The target is a PBP domain-containing protein from Verrucomicrobiota.

Target sequence: MSTASAAPVLIGNSSLDGVSLSDSDIQAVLLGKNVSLGGKRVVIVVAKASDGQEAFLKSKIGKTGSQFNNHWRKLFMTGGGVAPTQVAAESDVVSVVAATSGAIGIVDDSLVGGLPVVGK

Starting antibody Fv, with each chain numbered sequentially: VH: QVQLQQSGAELVRPGASVTLSCKASGYDFTELVIHWVKQTPVHGLEWIGTIFTWDDEIAYNQKFKGKAILTAGKSSSTAYMELRSLTSEDSAVYYCTGWDFGLAYWGQGTLVTVSA VL: DVVMTQTPLSLPVSLGDQASISCRSSQSLLGSNGTNNLHWYLQKPGQSPNLLIYKASNRASGVPDRFSGSGSGTDFTLKISRVEAEDLGVYFCSQILKRTLTFGGGTKLEIK

Computed backbone of the complex, before any changes:
């Protein structure tokens, strides 16, 4: 019997139940090109340090965590968005996503619990 | 403790050039957006330009293009501003300010006096 | 160019008073995500400016809760609920749109 592999996934708040993002949608959201999902304003939640998050960002948008942050620093300077919410650990990402309408975050699939997976 | 330490006061003659420096300590220099700002009693605070320290991209106020040249030394955690062809209109206090999300650090200012 | 207009130019107060400072911009500072690109600074006598409020309403780290920012679009207000001696100085608003930073002319908060 096969179990789920340990892999980073994009989770969402329960307000995003039923949302499923293509790779291009994931890119657009993470880079601030799309600011709405399922009629909700997107809130991106990021851990300060996470190997899974680093791998996900590299796979999906071709950026290191540092490059991702620099992308958002420039967007912040042009009025282009709400900076991602930074938390200490992946477990904090789960907590904030669970509590925040329209929030998304990257966590290991073992941490998803009952929250929607909106992208892989 | 985060600090932007600016170079000391300058007394210079018209037509000369001067280079001001702004050294960051206690913070990763490559995570700061560095702005240079001129302050005079007449004009208040005027933005000169911005350097993005991680890729050296620069945005200038059109008024200061050709007057100011911004550079950065990542290994020394120092931003630089050269002011060229100085006139009495360039006498001012010059600040560097380093921005990241939700924060702004300011240097102590450098007084430039242009006198014949 | 975005023009930033502050009123009043001078605001005499007694310690303990409430103070209110206005900043108006010639263009909307509301970004696509509903954030306002308006910031407030205090320059105390003999010092460099220090950030007080960013994105219209967020207090910077270490800023007392007696400071609050409000407003949207073109009209913004900084309020001080109970002025203390350490609050005296010149208050500036600023904006940064399309990598262009501009400042208001300042409001001097001083004792009556």
């Amino acid at each position: 019997m096969s179990t789920a592999s340990a892999a980073p996934v994009l989770i969402g708040n329960s307000s995003l139940d039923g949302v499923s993002l293509s790779d291009s949608d994931i890119q657009a959201v993470l880079l601030g090109k799309n600011v709405s999902l399922g009629g909700k304003r997107v809130v991106i939640v990021v851990a300060k340090a996470s190997d899974g998050q680093e791998a996900f960002l590299k796979s999906k948008i071709g950026k290191t965590g540092s490059q991702f942050n620099n992308h958002w620093r420039k967007l912040f300077m042009t009025g282009g968005g709400v900076a991602p919410t930074q938390v200490a650990a992946e477990s904090d990402v789960v907590s904030v996503v669970a509590a925040t309408s329209g929030a998304i975050g990257i966590v290991d699939d073992s941490l998803v619990g009952g929250l929607p997976v909106v992208g892989k | 403790q985060v600090q932007l330490q600016q170079s000391g006061a300058e007394l210079v003659r018209p037509g000369a050039s001067v280079t001001l420096s702004c050294k960051a300590s206690g913070y990763d220099f490559t995570e700061l957006v560095i702005h240079w700002v001129k302050q005079t009693p007449v004009h208040g605070l005027e933005w000169i330009g911005t350097i993005f320290t991680w890729d050296d991209e620069i945005a200038y106020n059109q008024k200061f293009k050709g007057k100011a040249i911004l550079t950065a030394g990542k290994s020394s955690s120092t931003a630089y501003m050269e002011l060229r062809s100085l006139t009495s209109e360039d006498s001012a206090v010059y600040y560097c300010t380093g921005w990241d999300f939700g924060l702004a650090y300011w240097g102590q200012g450098t007084l430039v006096t242009v006198s014949a | 160019d975005v023009v930033m207009t502050q009123t009043p130019l001078s605001l005499p107060v007694s310690l303990g008073d409430q103070a209110s400072i206005s900043c108006r911009s010639s263009q909307s500072l509301l970004g696509s995500n509903g954030t306002n690109n308006l910031h407030w600074y205090l320059q105390k006598p003999g010092q460099s400016p220090n950030l007080l409020i960013y994105k219209a309403s967020n207090r910077a780290s270490g800023v007392p809760d007696r400071f609050s920012g409000s407003g949207s679009g073109t009209d913004f207000t900084l309020k001080i609920s109970r002025v203390e001696a350490e609050d005296l100085g010149v208050y500036f608003c600023s904006q940064i749109l399309k990598r262009t930073l501009t400042f208001g002319g300042g409001t001097k908060l001083e004792i009556k």

Nothing was measured in a lab, so every structure and outcome here is a computed prediction.

## Trial 1: Heavy 57, light 96

What happens with aspartate in place of heavy Glu57, which forms a salt bridge with target Lys74, and threonine in place of light Ile96, which rests on target Met77?

Result: The design ranks better and becomes the parent, the best so far on which later swaps are made. Asp57 keeps the bridge, while Thr96 only grazes the target. Light Lys98 gains a backbone hydrogen bond to target Thr78, which may explain the improvement.

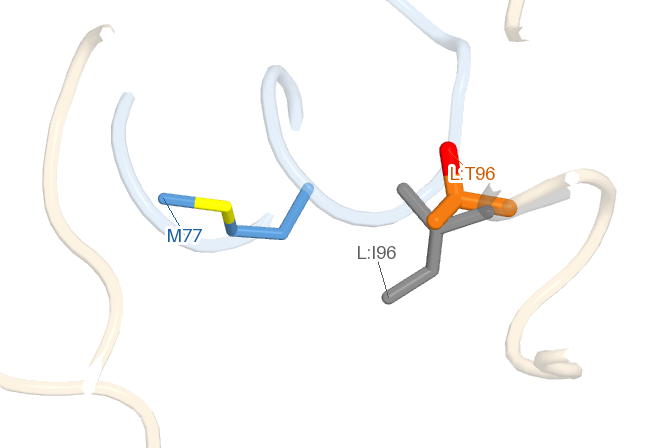
Threonine in place of light Ile96 near target Met77, with the old side chain gray, the new one orange and target residues blue. In every panel, a dashed line is a polar contact in that particular model; the discussion ignores those that don't recur across predictions.

## Trial 2: Heavy 54, light 99

Heavy Trp54 lies against target Asn70, Arg73 and Lys74, and light Arg99 touches target Thr78 near the like-charged Lys74. What about threonine and tyrosine, respectively?

Result: This version scores below the parent. Tyr99 packs against target Lys74 and Met77, but little Thr54 reaches only Ser66 and Asn70. Losing the broad ring probably outweighs any relief from charge repulsion.

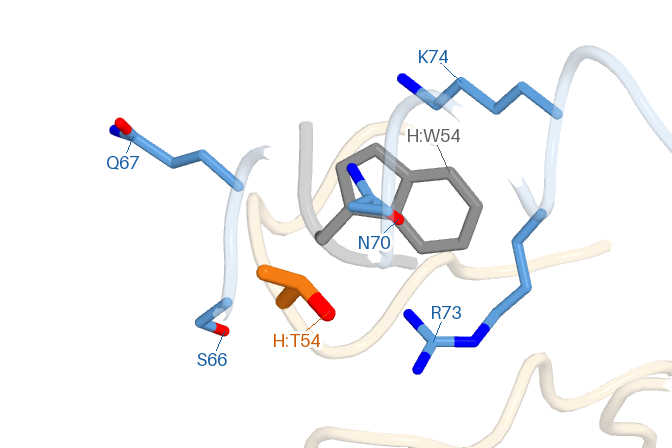
Threonine in place of heavy Trp54, with target Asn70, Arg73 and Lys74.

## Trial 3: Light 32 and 33

In CDR-L1, light Ser32 brushes target Gly79, while light Asn33 touches target Val35 and Gly81 and bonds through its backbone to Arg41. How do lysine at 32 and glycine at 33 fare?

Result: The pair makes a better predicted binder and is carried forward. Lys32 hydrogen-bonds to the backbones of target Gly32, Lys33 and Gly79, and packs along Lys33, Val35 and Gly80. Gly33 keeps the Arg41 bond. Lysine's reach and amine plausibly suit these exposed loop backbones, though glycine may contribute too.

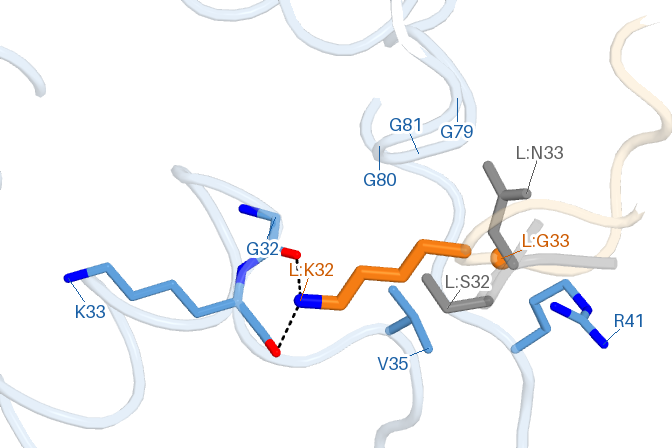
Lysine and glycine in place of light Ser32 and Asn33, with target Gly32, Lys33, Val35 and Arg41.

## Trial 4: Heavy 54, light 32

What if phenylalanine replaces heavy Trp54, on the target's helix, and arginine replaces light Lys32, among the target's loops?

Result: The design ranks worse. Both new residues keep the old partners, and Arg32 adds a backbone bond to target Gly81. Packing is lost elsewhere, against target Arg73, Phe76 and Met77, so these similar side chains may seat the antibody less snugly.

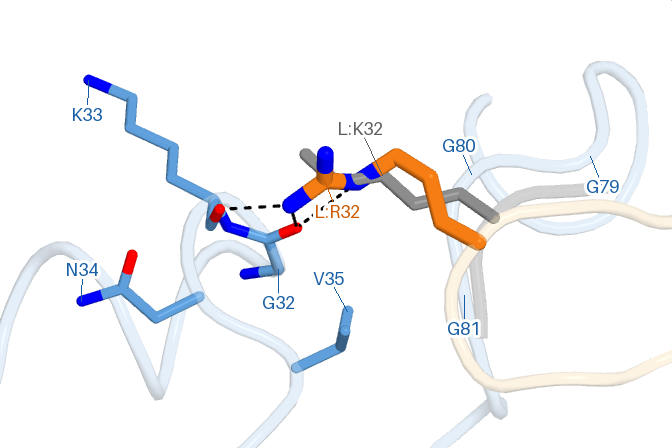
Arginine in place of light Lys32, with target Gly32, Lys33, Gly79 and Gly81.

## Trial 5: Heavy 57 and 103

Heavy Asp57 pairs with target Lys74, whereas heavy Leu103 has no steady target contact. What comes of glutamate at 57 and arginine at 103?

Result: A poorer predicted binder. The salt bridge survives and Arg103 makes no lasting contact, but light Lys98 loses its bond to target Thr78. That bond arrived alongside Asp57, hinting that the shorter acid fits better.

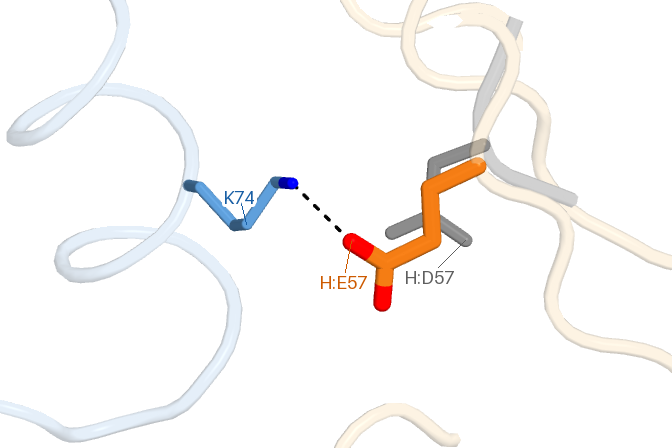
Glutamate in place of heavy Asp57, with target Lys74.

## Trial 6: Heavy 34, light 98

Heavy Ile34 has no steady partner on the target, and light Lys98 bonds backbone to backbone with target Thr78. What do methionine at 34 and glycine at 98 change?

Result: The design scores about level with the parent, which stays. Met34 likewise finds no partner, and Gly98 keeps the bond, which needs no side chain.

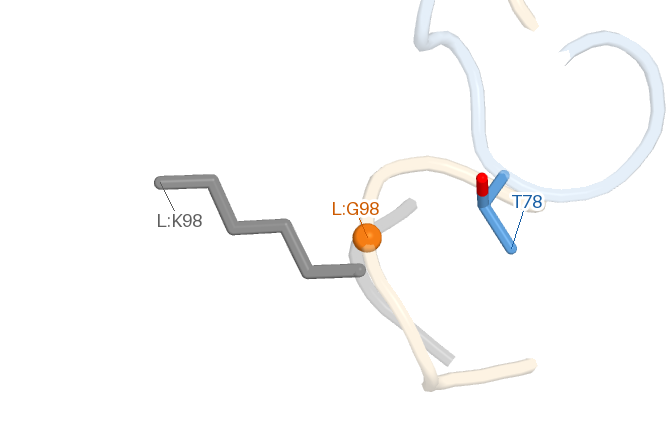
Glycine in place of light Lys98, with target Thr78.

## Trial 7: Heavy 52 and 101

Heavy Phe52 leans on target Lys74, and heavy Phe101 nestles among target Trp72, Arg73, Phe76 and Ala83. How does the design do with isoleucine at 52 and glutamine at 101?

Result: It ranks far worse. Ile52 loses steady contact and Gln101 only skims the surface. A polar amide is probably a poor match for this largely hydrophobic patch, though both rings went at once.

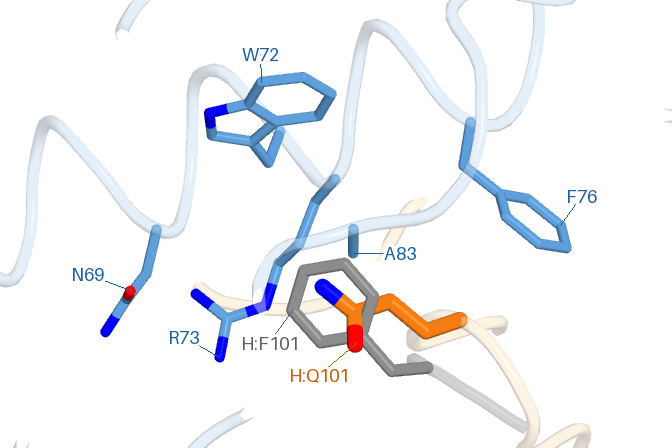
Glutamine in place of heavy Phe101, with target Trp72, Arg73, Phe76 and Ala83.

## Trial 8: Heavy 57, light 31

What about arginine in place of heavy Asp57, the partner of target Lys74, and tyrosine in place of light Gly31, which grazes target Gly79?

Result: The design scores far below the parent, and no reliable bound arrangement emerges. Arginine could repel Lys74, and tyrosine could crowd the target's loop, but neither idea can be checked against contacts.

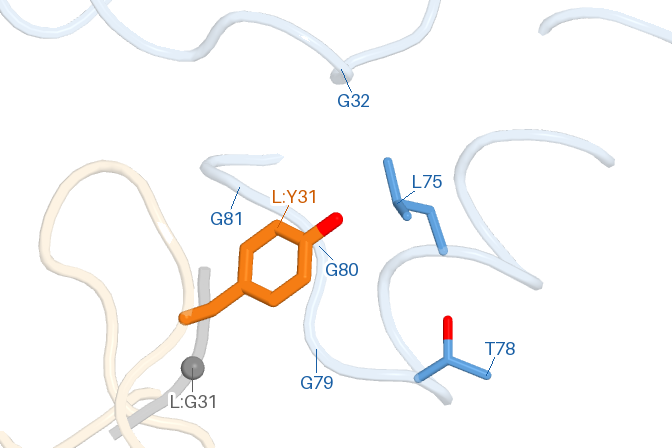
Tyrosine in place of light Gly31, with target Gly79, Gly80 and Gly81.

## Trial 9: Heavy 54, light 32

What happens when phenylalanine in place of helix-facing heavy Trp54 comes with serine in place of loop-binding light Lys32?

Result: This is a poorer predicted binder. Phe54 keeps tryptophan's partners, while Ser32 loses lysine's hydrogen bonds, apparently too short to span the loops. Phenylalanine also featured in trial 4 and may share the blame.

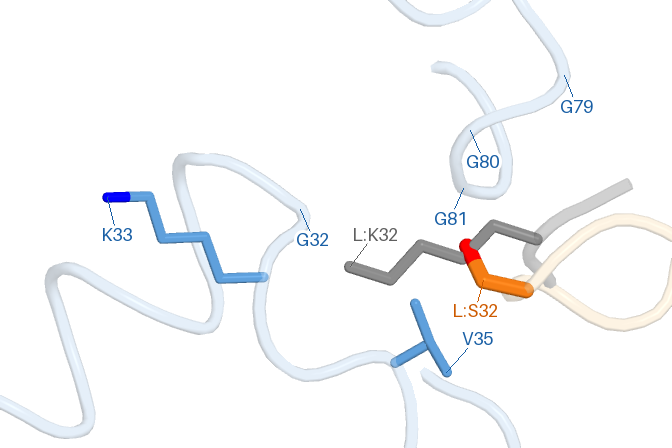
Serine in place of light Lys32, with target Gly32, Lys33, Val35 and Gly79.

## Trial 10: Heavy 31, light 98

Heavy Glu31 meets target Arg73 through packing, a backbone hydrogen bond and a salt bridge. What if it becomes lysine, with glycine in place of light Lys98 beside target Thr78?

Result: The ranking is essentially unchanged, and neither swap is kept. Lys31 retains the packing and backbone bond despite facing a like charge, and Gly98 still bonds to Thr78. This salt bridge appears dispensable.

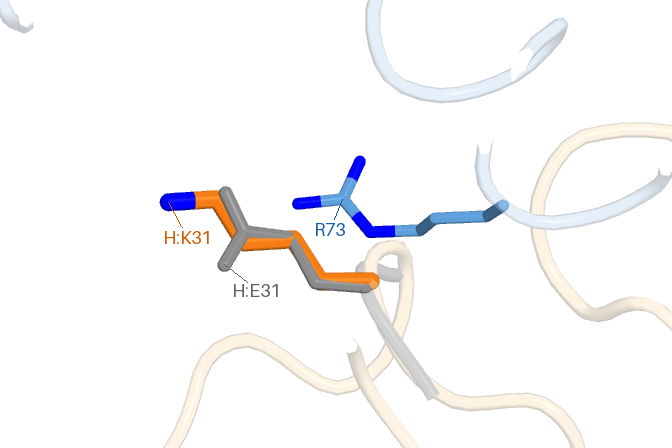
Lysine in place of heavy Glu31, with target Arg73.

## Trial 11: Heavy 54, light 97

How does the design fare with tyrosine in place of heavy Trp54, on the target's helix, and phenylalanine in place of light Leu97, which brushes target Thr78 and Gly79?

Result: It scores below the parent. Phe97 presses against both residues, but the antibody shifts, and Tyr54 leaves target Arg73 and Lys74 to sit against Ser66, Gln67 and Asn70. Either ring could be driving the move.

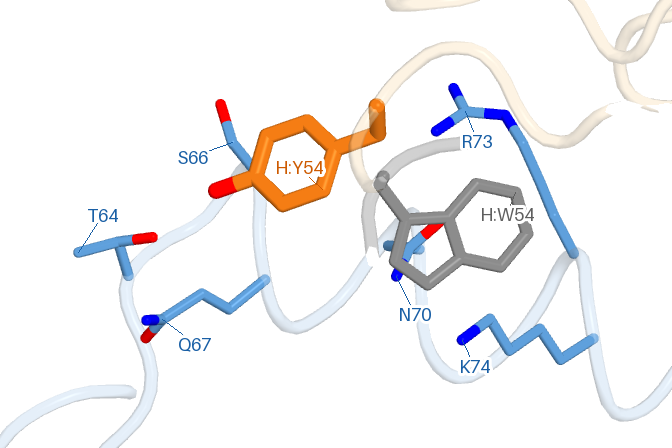
Tyrosine in place of heavy Trp54, with target Ser66, Gln67, Asn70, Arg73 and Lys74.

## Trial 12: Heavy 52, light 37

Heavy Phe52 touches target Lys74, and light Asn37 just reaches target Phe76 and Gly79. What do isoleucine at 52 and arginine at 37 bring?

Result: A far poorer predicted binder. Ile52 contacts target Lys74 and Met77, and Arg37 bonds to the backbones of Phe76, Gly80 and Gly81. However, heavy Trp54 loses target Lys74, and light Lys32 loses its bond to target Gly32. The new contacts may come at the expense of more useful ones.

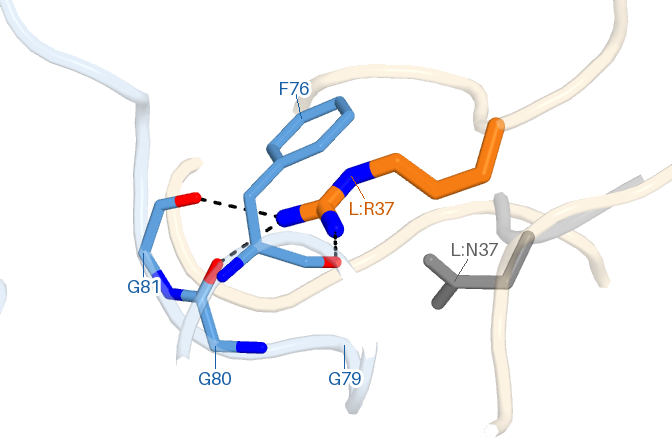
Arginine in place of light Asn37, with target Phe76, Gly80 and Gly81.

## Trial 13: Heavy 31 and 103

What about lysine in place of heavy Glu31, against target Arg73, together with arginine in place of heavy Leu103, which lacks a steady contact?

Result: The design ranks better and becomes the parent. Lys31 still touches Arg73, and Arg103 still has no target partner. Elsewhere, heavy His35, heavy Trp99 and light Thr35 gain packing on target Met77, Phe76 and Val82, respectively. Neither swap brought a gain in its earlier pairing, so the benefit may be indirect and depend on the combination.

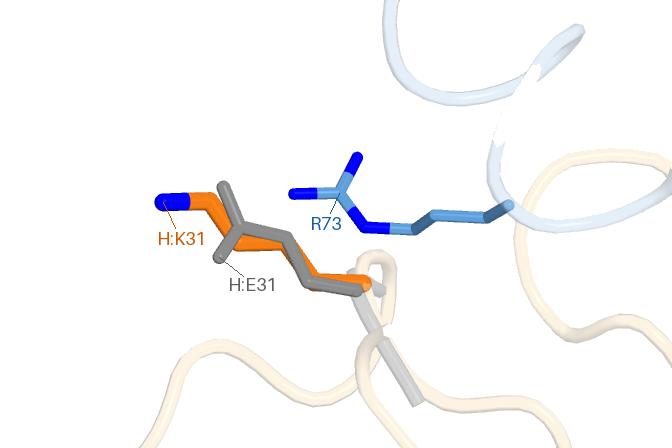
Lysine in place of heavy Glu31, beside target Arg73.

## Trial 14: Heavy 54 and 102

Heavy Trp54 spans target Asn70, Arg73 and Lys74, while heavy Gly102 grazes target Phe76. How do leucine at 54 and proline at 102 do?

Result: They score far below the parent. Leu54 keeps only Asn70, and Pro102 has no steady contact. Heavy Asp100 loses its salt bridge to target Arg73, and heavy Phe101 loses target Trp72. Proline may distort CDR-H3, compounding the loss of the ring.

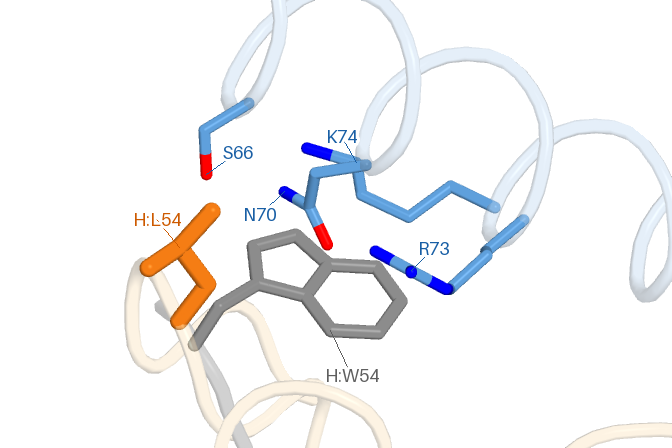
Leucine in place of heavy Trp54, with target Asn70, Arg73 and Lys74.

## What the target wants

The best design comes from trial 13 and ranks far better than the start, with a confidently predicted interface. It carries heavy Lys31, Asp57 and Arg103, plus light Lys32, Gly33 and Thr96.

Final sequence: VH: QVQLQQSGAELVRPGASVTLSCKASGYDFTKLVIHWVKQTPVHGLEWIGTIFTWDDDIAYNQKFKGKAILTAGKSSSTAYMELRSLTSEDSAVYYCTGWDFGRAYWGQGTLVTVSA VL: DVVMTQTPLSLPVSLGDQASISCRSSQSLLGKGGTNNLHWYLQKPGQSPNLLIYKASNRASGVPDRFSGSGSGTDFTLKISRVEAEDLGVYFCSQTLKRTLTFGGGTKLEIK

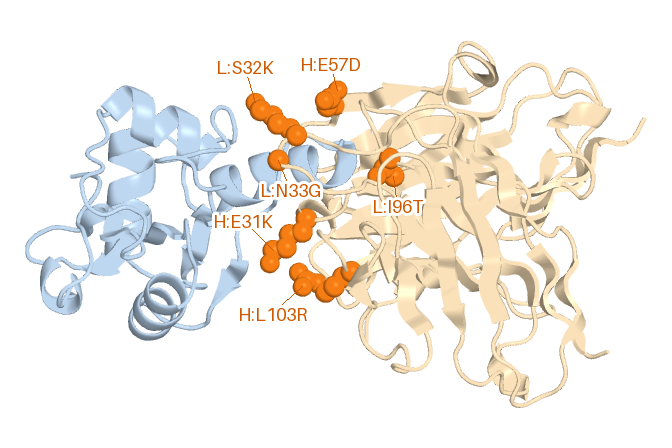
The final complex, with the target pale blue, the binder pale orange and side chains that differ from the start as orange spheres.

Along the target's helical stretch from Asn70 to Met77, the predictions favor aromatic packing: tryptophan at heavy 54 and phenylalanine at heavy 52 and 101. They also favor acids beside the target's positive charges, with heavy Asp55 and Asp57 at Lys74 and heavy Asp100 at Arg73. Heavy 31 is an exception, accepting lysine.

At the target's loops, the favored design relies on backbone hydrogen bonds, with long, positive light Lys32 beside a compact Gly33. Light 98 appears to need only its backbone.

Every pairing that replaced one of those three aromatics ranked worse. Arginine at heavy 57 or light 37, tyrosine at light 31 and proline at heavy 102 also look best avoided, although each was tried only alongside another swap.